# Reading a nanobody interface with a clostridial DUF6504 protein

Our target is a DUF6504 domain-containing protein from Clostridia, or possibly one domain of it.

Target sequence: MEPTKLRVEWNKKRTPRFCWQGKWYTVQAMLDRWKDTGEWWKGDTPKLFLRLLAGQGVWEVYRDLQSGEWFLYRRYD

Starting nanobody: QVQLQESGGGLVQAGGSLRLSCAVSGISSLKLAHYWYRQAPGKQRELVAIITSGGSAFYADSAKGRFTISRDNTKNTVYLQMDNLKPEDTAVYYCNAARRRGAYWGQGTQVTVSS

The two are predicted to dock like this:
């Protein structure tokens, strides 16, 4: 299954938000942040994970540190 | 091994109150963010409330002004105080906790609000 790429807008000068399935979600809080290298011997790249409160729900996203792109990891709704 | 156990559910009349408990074992509750979710029959599970490891609380719109999440560190327990209950609050309530990759769920406790 291909990871779902996210469009993100979170620089320091604006309220952070990301786009999922054509809808923008404003980030209300960062609930957790961690890095994980995974199984690098199987081709996993290092990732920065965020757990976010947005749109009345909890979202986990990550940045692939090799590509710099952001992806959806998990939703808790 | 981290375990979460909910309690405090039951049957209550509309306008009444309940306090749900989520007892945490295997780790200090201070290391975790804690979440209450609920799921009514035939509906998607929805977030109700969050308390962060730092003690900040966030609430879903449906819960604001009526529900209060809190933590008692001496009992390693997280609470959801639910006031002014309505039939629409009828659901199974789940305690959830997370830190980094670790995510833990309780088995749920039934809350039924009669009209």
């Amino acid at each position: 299954m291909e990871p779902t790429k996210l469009r993100v807008e979170w620089n320091k000068k604006r309220t952070p938000r990301f786009c999922w399935q054509g809808k923008w979600y404003t980030v209300q809080a960062m609930l957790d942040r961690w890095k994980d290298t995974g199984e690098w011997w199987k081709g996993d790249t290092p990732k920065l994970f965020l757990r976010l409160l947005a749109g009345q729900g909890v979202w986990e996203v990550y940045r692939d540190l090799q590509s710099g792109e952001w992806f959806l990891y998990r939703r808790y709704d | 091994q981290v375990q979460l156990q909910e309690s405090g559910g039951g049957l209550v009349q509309a306008g009444g109150s309940l306090r749900l408990s989520c007892a945490v074992s295997g780790i200090s509750s201070l290391k975790l963010a804690h979440y209450w979710y609920r799921q009514a029959p035939g509906k998607q599970r929805e977030l109700v409330a969050i308390i962060t490891s730092g003690g900040s609380a966030f609430y879903a719109d449906s819960a604001k002004g009526r529900f209060t999440i809190s933590r008692d560190n001496t009992k390693n327990t997280v609470y959801l105080q639910m006031d002014n209950l309505k039939p629409e609050d009828t659901a199974v309530y789940y305690c959830n906790a997370a830190r980094r990759r670790g995510a833990y769920w309780g088995q749920g406790t039934q809350v039924t609000v009669s009209s």

Every structure and every effect on binding that you meet here is computed, and none is measured in an experiment.

## CDR3 and the target's D32, W34 and R51

We begin with R to Y at position 101 and A to I at position 103, both in CDR3, numbering the nanobody sequentially. Predicted affinity is compromised. In the starting design, R101 lies against the target's W34 and forms a salt bridge with its D36, while A103 just grazes its Y76. The mutant cannot be placed with confidence, so we can only suspect that losing the bridge or adding bulk is to blame. The starting design remains our template, the best design so far, on which we build the next mutant.

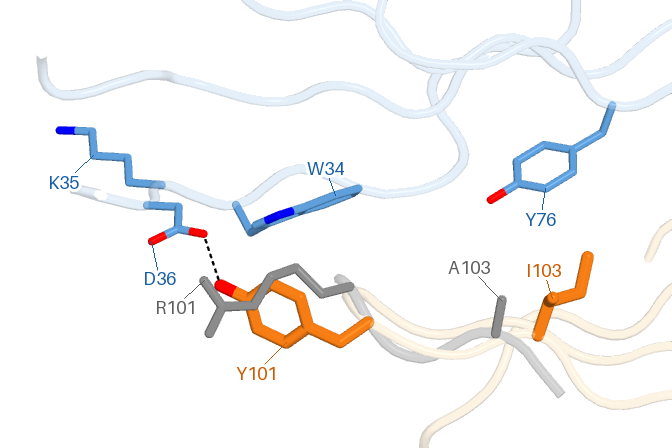
R to Y at position 101 and A to I at position 103, with old side chains gray, new ones orange, and the target's W34, D36 and Y76 blue. Here and below, any dashes link polar atoms that lie close in one sampled model; only those that persist from model to model count as bonds in the text.

Now take R to G at position 100 with R to P at position 101. With this mutant, binding is expected to increase relative to the template. G100 keeps the backbone hydrogen bonds to the target's D32 and R51, although the arginine's contact with target W34 is gone. P101 still rests on W34, without the salt bridge to target D36. Glycine allows unusual backbone angles and proline restricts them, so together they may favor a turn that fits here. We carry both forward.

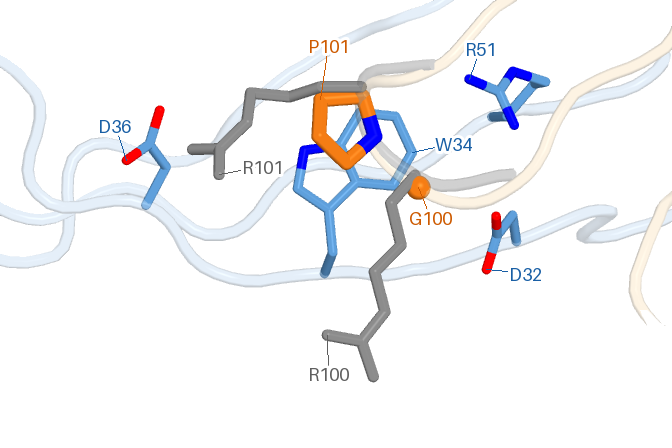
R to G at position 100 and R to P at position 101, beside the target's D32, W34, D36 and R51.

Next come Y to S at position 35, in CDR1, and G to L at position 100. Versus the template, this is predicted to be a far weaker binder. Y35 has been covering the target's hydrophobic L31 and V58, which a small, polar serine is poorly suited to do, and leucine may crowd the turn at position 100. No reliable structure of the complex emerges to test either idea, and we keep neither substitution.

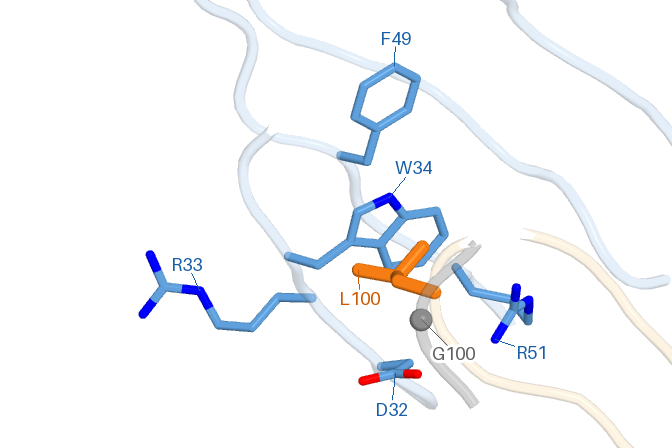
G to L at position 100, laid onto the template's pose near the target's D32, W34 and R51.

## CDR2 and the flanks of CDR3

Consider F to Y at position 58, in CDR2, with A to S at position 103. Once these are in the sequence, computed affinity is higher. Y58 sits on the target's A29 and L53 just as phenylalanine does. The visible difference is at position 103, where the serine offers a hydrogen bond to target Y76, a residue that alanine hardly reaches. That bond is a tempting explanation, but the substitutions arrive together, and both join the template.

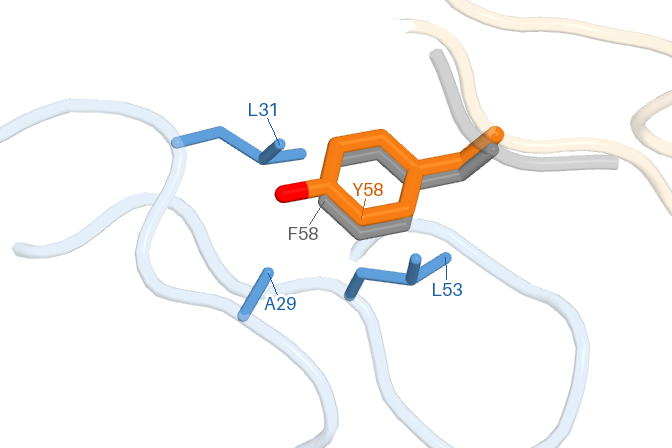
F to Y at position 58, with the target's A29, L31 and L53.

What about R to Q at position 99 and G to R at position 100? For this mutant, predicted binding deteriorates sharply. R99 only brushes the target's D32 and R51, whereas Q99 makes a backbone hydrogen bond to D32. R100 forms a salt bridge with D32 in place of glycine's backbone bonds to D32 and R51. But the nanobody now docks differently, so the new contacts seem to come at the price of a better arrangement. The template stands.

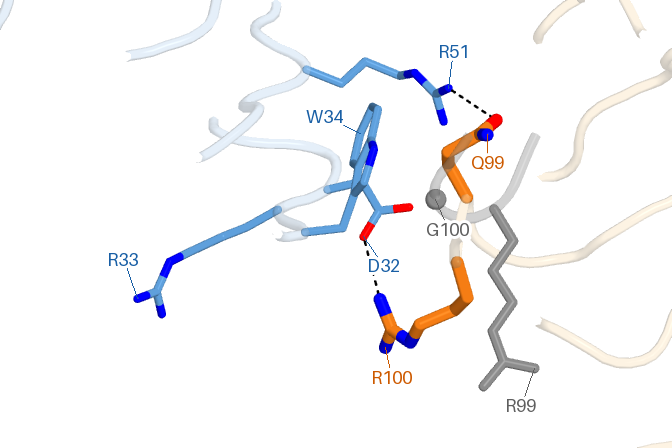
R to Q at position 99 and G to R at position 100, near the target's D32, W34 and R51.

We turn to A to L at position 57 and A to T at position 98. The predicted affinity class is improved. Position 57, in CDR2, has no lasting contact with the target before or after. A98 scarcely meets the target's R51, but threonine, with its hydroxyl and methyl groups, both hydrogen-bonds to it and packs against it. This may outweigh the contacts lost elsewhere, between binder L47 and target V58 and between binder I50 and target L31, though we cannot exclude a contribution from L57. Both substitutions enter the template.

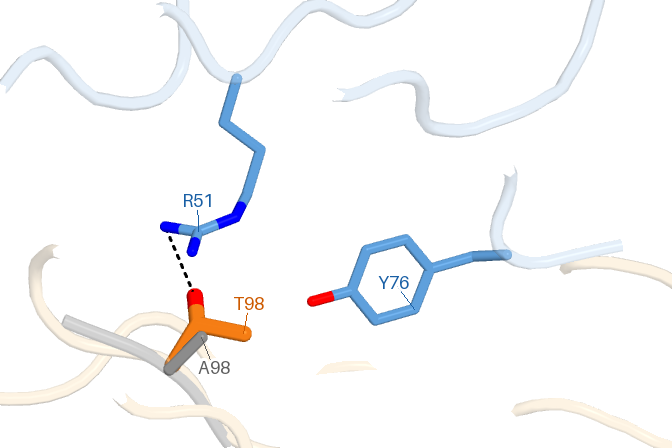
A to T at position 98, with the target's R51 and Y76.

## CDR1 and the CDR3 turn

In CDR1 we have S to P at position 28 and K to R at position 31. Binding is expected to stay about level with the template. Neither position engages the target steadily, with the old residues or the new, which may be why a stiffer backbone and a different positive side chain matter so little. We leave the template as it is.

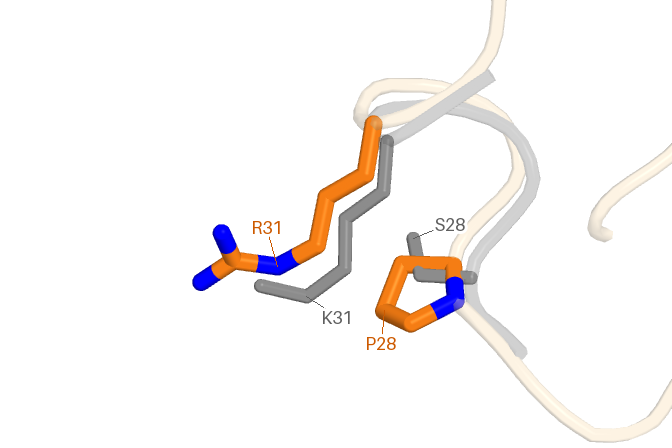
S to P at position 28 and K to R at position 31, with no target residue near enough to draw.

The next mutant has N to W at position 96 and P to W at position 101. Against the template, it is modelled as much the weaker binder. N96 lightly touches target Y76, while W96 finds no steady partner. Position 101 leaves the target's W34 for its W10, and the nanobody shifts. Binder Y35 and I50 pick up target L31, but binder Y37 loses its packing on Y76, R45 its hydrogen bond to that residue's backbone, and T98 its bond to target R51. The large rings presumably do not fit the earlier arrangement, and we drop them.

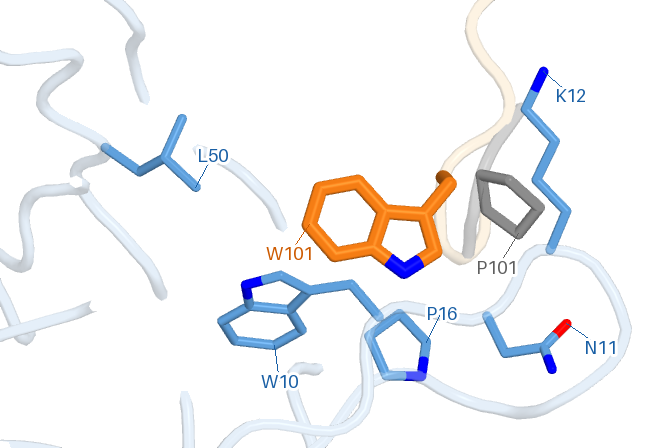
P to W at position 101, with the template laid onto the new pose near the target's W10, N11 and K12.

Now try Y to R at position 35 with G to L at position 100. With these in place, predicted affinity is far lower. The template's Y35 touches target V58, and its G100 bonds through the backbone to target D32 and R51. The mutant has no trustworthy placement, so we are left to infer that a charge beside a hydrophobic patch, a side chain in the turn, or both are unwelcome. Neither is retained.

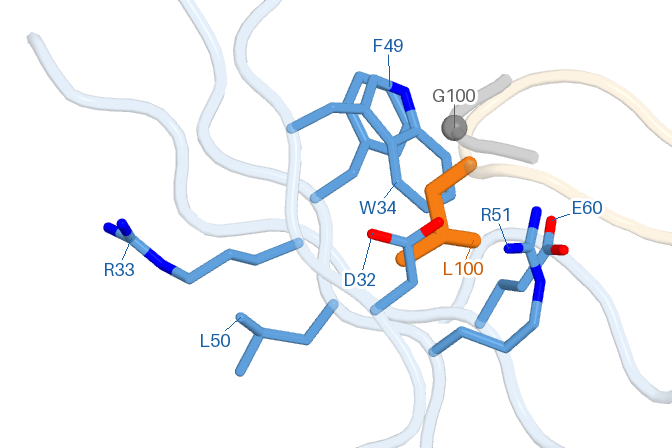
G to L at position 100, overlaid on the template's pose among the target's D32, W34, F49 and R51.

Then we have Y to E at position 58 and P to I at position 101. Here modelled binding deteriorates. Glutamate keeps tyrosine's contact with target L53 but loses target A29, and it brings a charge to a nonpolar surface. I101 reaches beyond the target's W34 to its F49 and Y73, and binder L47 and I50 regain target V58 and L31. The added packing apparently fails to repay the loss of the aromatic ring, of proline's rigidity, or of both. We stay with the template.

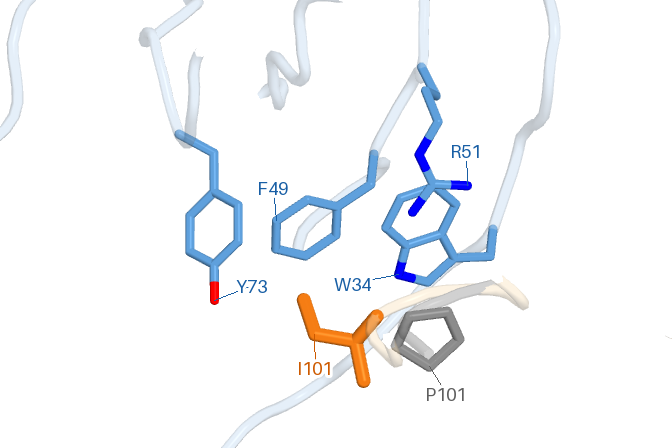
P to I at position 101, with the target's W34, F49 and Y73.

## The target's Y76 and its hydrophobic strands

Take S to A at position 29 and S to N at position 103. Predicted affinity is compromised. Position 29 makes no steady target contact in either form. In the current template, S103 both hydrogen-bonds to target Y76 and packs against it, and asparagine does the same. The contacts therefore do not explain the decline, and the mutant is set aside.

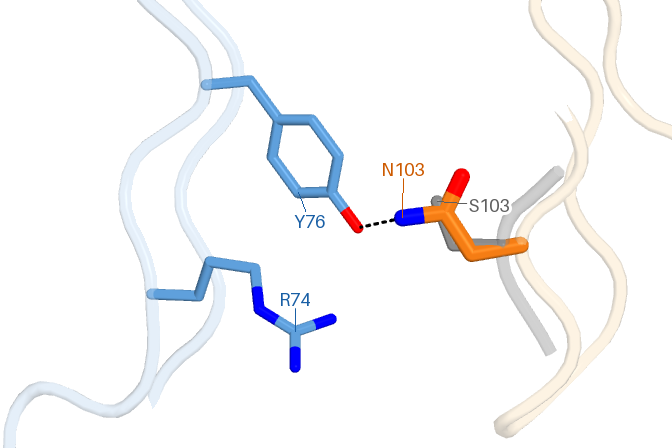
S to N at position 103, beside the target's R74 and Y76.

Now pair K to L at position 31 with that same S to N at position 103. Binding is expected to decrease relative to the template. Neither lysine nor leucine at position 31 holds on to the target. N103 preserves serine's contacts with target Y76, but the binder's framework residue R45 loses its hydrogen bond to the Y76 backbone. Perhaps the longer amide sits less comfortably in this corner. The template is unchanged.

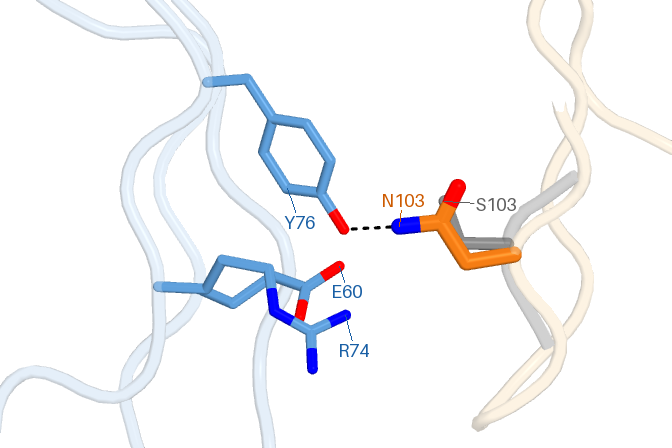
S to N at position 103, with the target's E60, R74 and Y76.

Here are Y to R at position 35 and Y to F at position 58. Versus the template, this mutant is predicted to be the weaker binder. F58 covers the target's A29 and L53 as tyrosine does. R35 keeps the contact with target V58 and adds target Y76, but it brings its positive charge close to the target's R51, and binder T98 loses its hydrogen bond to that arginine. Repulsion is a plausible cause, although the missing hydroxyl at position 58 could contribute. We keep both tyrosines.

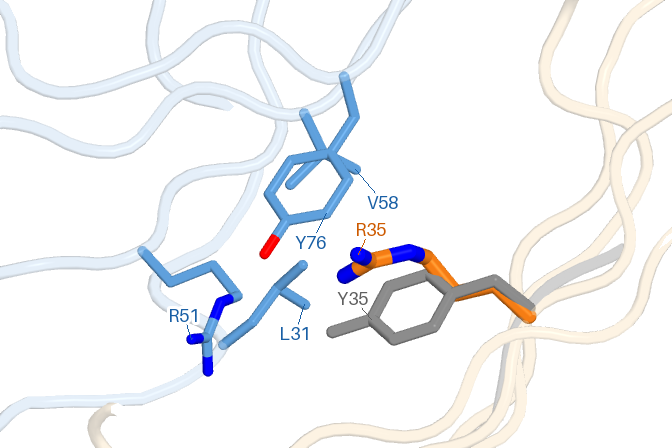
Y to R at position 35, among the target's L31, R51, V58 and Y76.

Within CDR2, we combine I to Y at position 50 with Y to F at position 58. Once both are in, computed affinity is essentially unchanged. I50 touches target L53, and the larger tyrosine spans both L53 and target L31. F58 stays on L53 while trading the target's A29 for its Q56. This patch seems to accept more than one arrangement of large side chains, unless a gain and a loss are cancelling. The template stays.

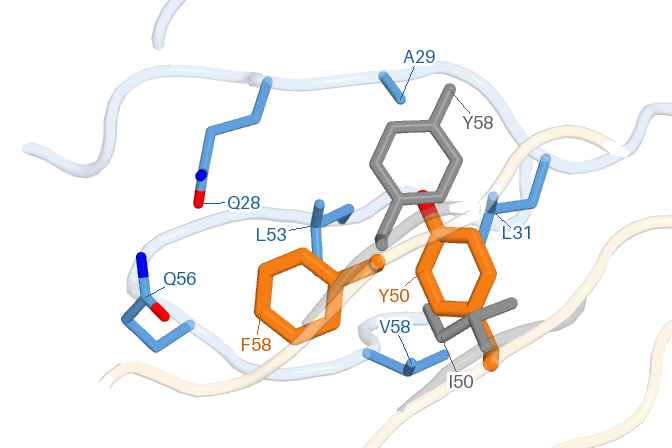
I to Y at position 50 and Y to F at position 58, with the target's A29, L31, L53 and Q56.

## CDR3 and its neighboring loops

Back in CDR3, we have T to Q at position 98 and G to Y at position 100. For this mutant, predicted binding deteriorates severely. In the template, both positions hydrogen-bond to the target's R51, and G100 also bonds to its D32. Larger side chains could obstruct that close approach, but the mutant's docking is too uncertain to tell us. Neither substitution goes forward.

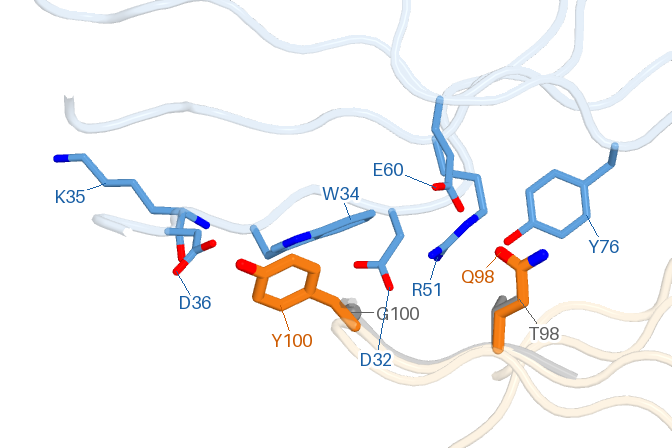
T to Q at position 98 and G to Y at position 100, laid onto the template's pose near the target's D32, W34, R51 and Y76.

Next are L to S at position 30, in CDR1, and S to I at position 53, in CDR2. Predicted affinity is more or less unaltered. One site becomes polar and the other hydrophobic, yet neither has a persistent target contact before or after. Binder I50 regains target L31 with no evident benefit, and we keep the template.

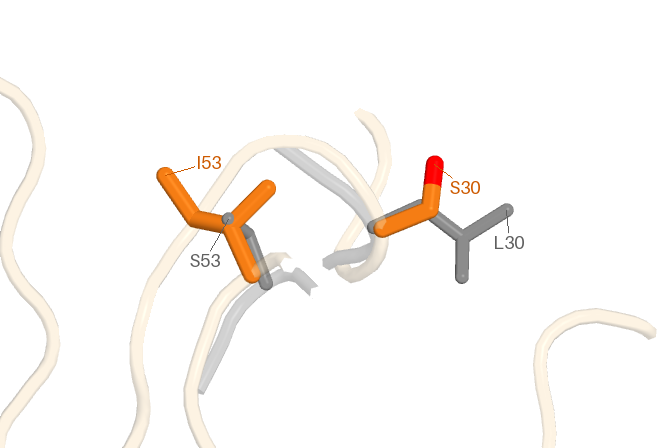
L to S at position 30 and S to I at position 53, with no target residue close enough to show.

Suppose we restore the starting arginines, with G to R at position 100 and P to R at position 101. Binding is expected to fall far below that of the template. R100 packs against target W34 and keeps the backbone bond to target R51, but lacks glycine's bond to target D32. Where proline touches W34, R101 also reaches the target's F49, forms a salt bridge with its D36 and makes a backbone hydrogen bond to its R74. Binder I50, Y58 and T98 gain packing too. So a richer set of contacts can fare worse, which suggests that the shape of the turn matters more. Glycine and proline remain.

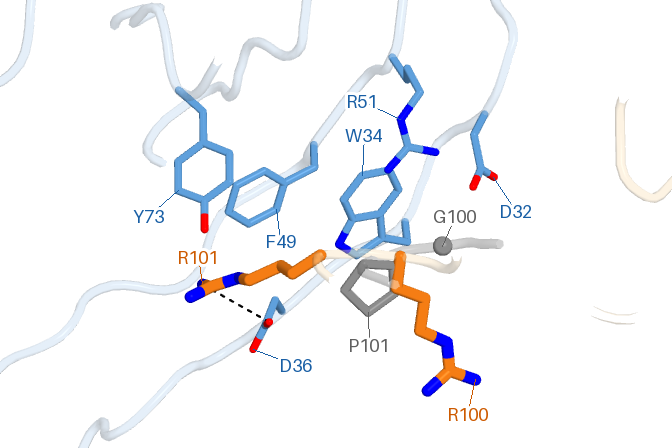
G to R at position 100 and P to R at position 101, with the target's D32, W34, D36, F49 and R51.

At the same sites, try G to E at position 100 and P to L at position 101. Next to the template, this is predicted to be a much weaker binder. No dependable complex emerges, so we cannot see what becomes of glycine's backbone bonds or proline's contact with target W34. Glutamate might be repelled by target D32. However, neutral and positive replacements for G100 also appear in mutants that fare badly, so the loss of glycine itself is the more general reading. We keep neither change.

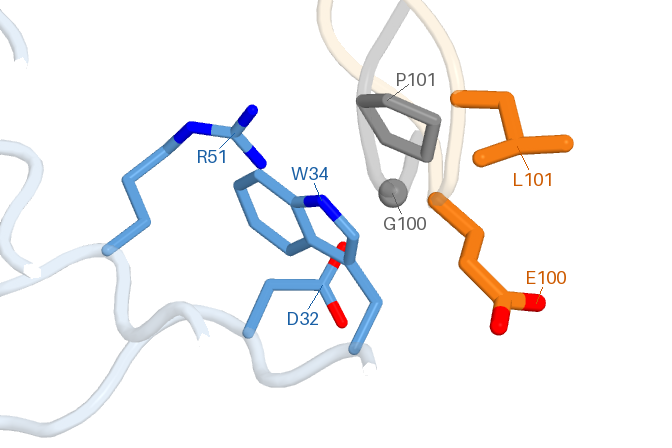
G to E at position 100 and P to L at position 101, overlaid on the template's pose beside the target's D32, W34 and R51.

Now consider H to M at position 34, in CDR1, with S to N at position 103. With these in the sequence, modelled affinity is lower. Position 34 has no stable target contact either way, and N103 matches serine's contacts with target Y76. Binder Y37 comes off Y76, while binder I50 gains target L31. Asparagine at position 103 accompanies a decline with each of its partners, which points toward it, although it is never tested alone. The template keeps H34 and S103.

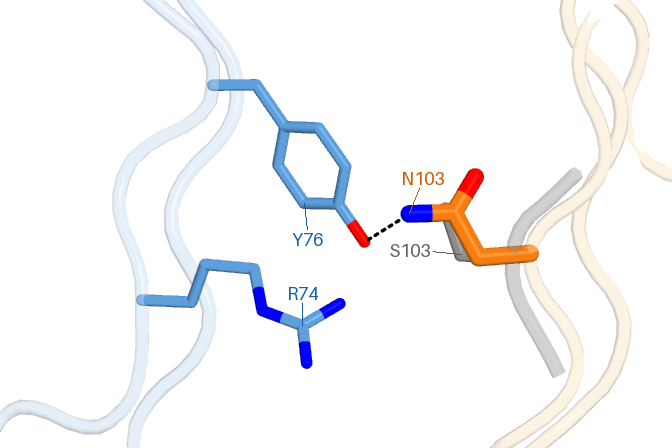
S to N at position 103, next to the target's R74 and Y76.

## The interface as a whole

Our best design is the template carrying L57, Y58, T98, G100, P101 and S103. It is predicted to bind far better than the starting nanobody, and its interface is modelled with confidence.

Final sequence: QVQLQESGGGLVQAGGSLRLSCAVSGISSLKLAHYWYRQAPGKQRELVAIITSGGSLYYADSAKGRFTISRDNTKNTVYLQMDNLKPEDTAVYYCNATRGPGSYWGQGTQVTVSS

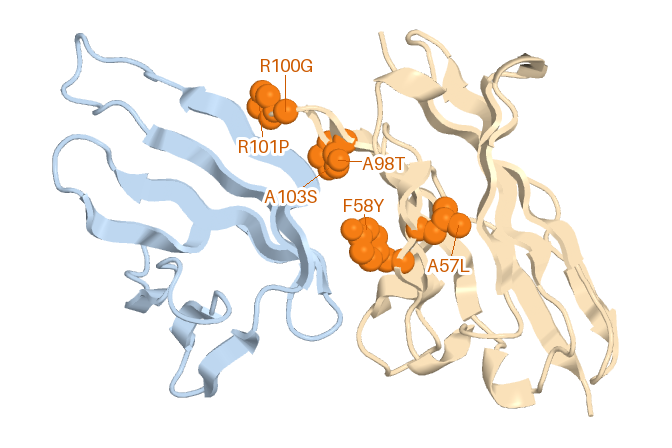
The whole final complex, with the target pale blue, the binder pale orange, and side chains that differ from the start as orange spheres.

So what does this target want? Our substitutions come in pairs, so preferences at single positions are inferences. Most clearly, the predictions favor a compact CDR3: a small hydroxyl-bearing T98 against the target's R51, G100 bonding through the backbone to its D32 and R51, and a rigid P101 on its W34. Around target Y76, they favor a small, polar S103, supported by the framework's aromatic Y37 and W105 and by the hydrogen bond from framework R45.

Over the hydrophobic strands, they favor large, uncharged side chains: Y35 on target V58, isoleucine or perhaps tyrosine at position 50 on target L53, and an aromatic ring at position 58 over target A29 and L53. The changes tried at binder positions 28, 30 and 53, which lack steady contacts, make little difference.

The predictions argue against replacing G100, placing a charge at position 35 or 58, and going larger than threonine, proline and serine at positions 98, 101 and 103. On this surface, they favor preserving the CDR3 turn and its hydrogen bonds over adding a salt bridge or extra packing.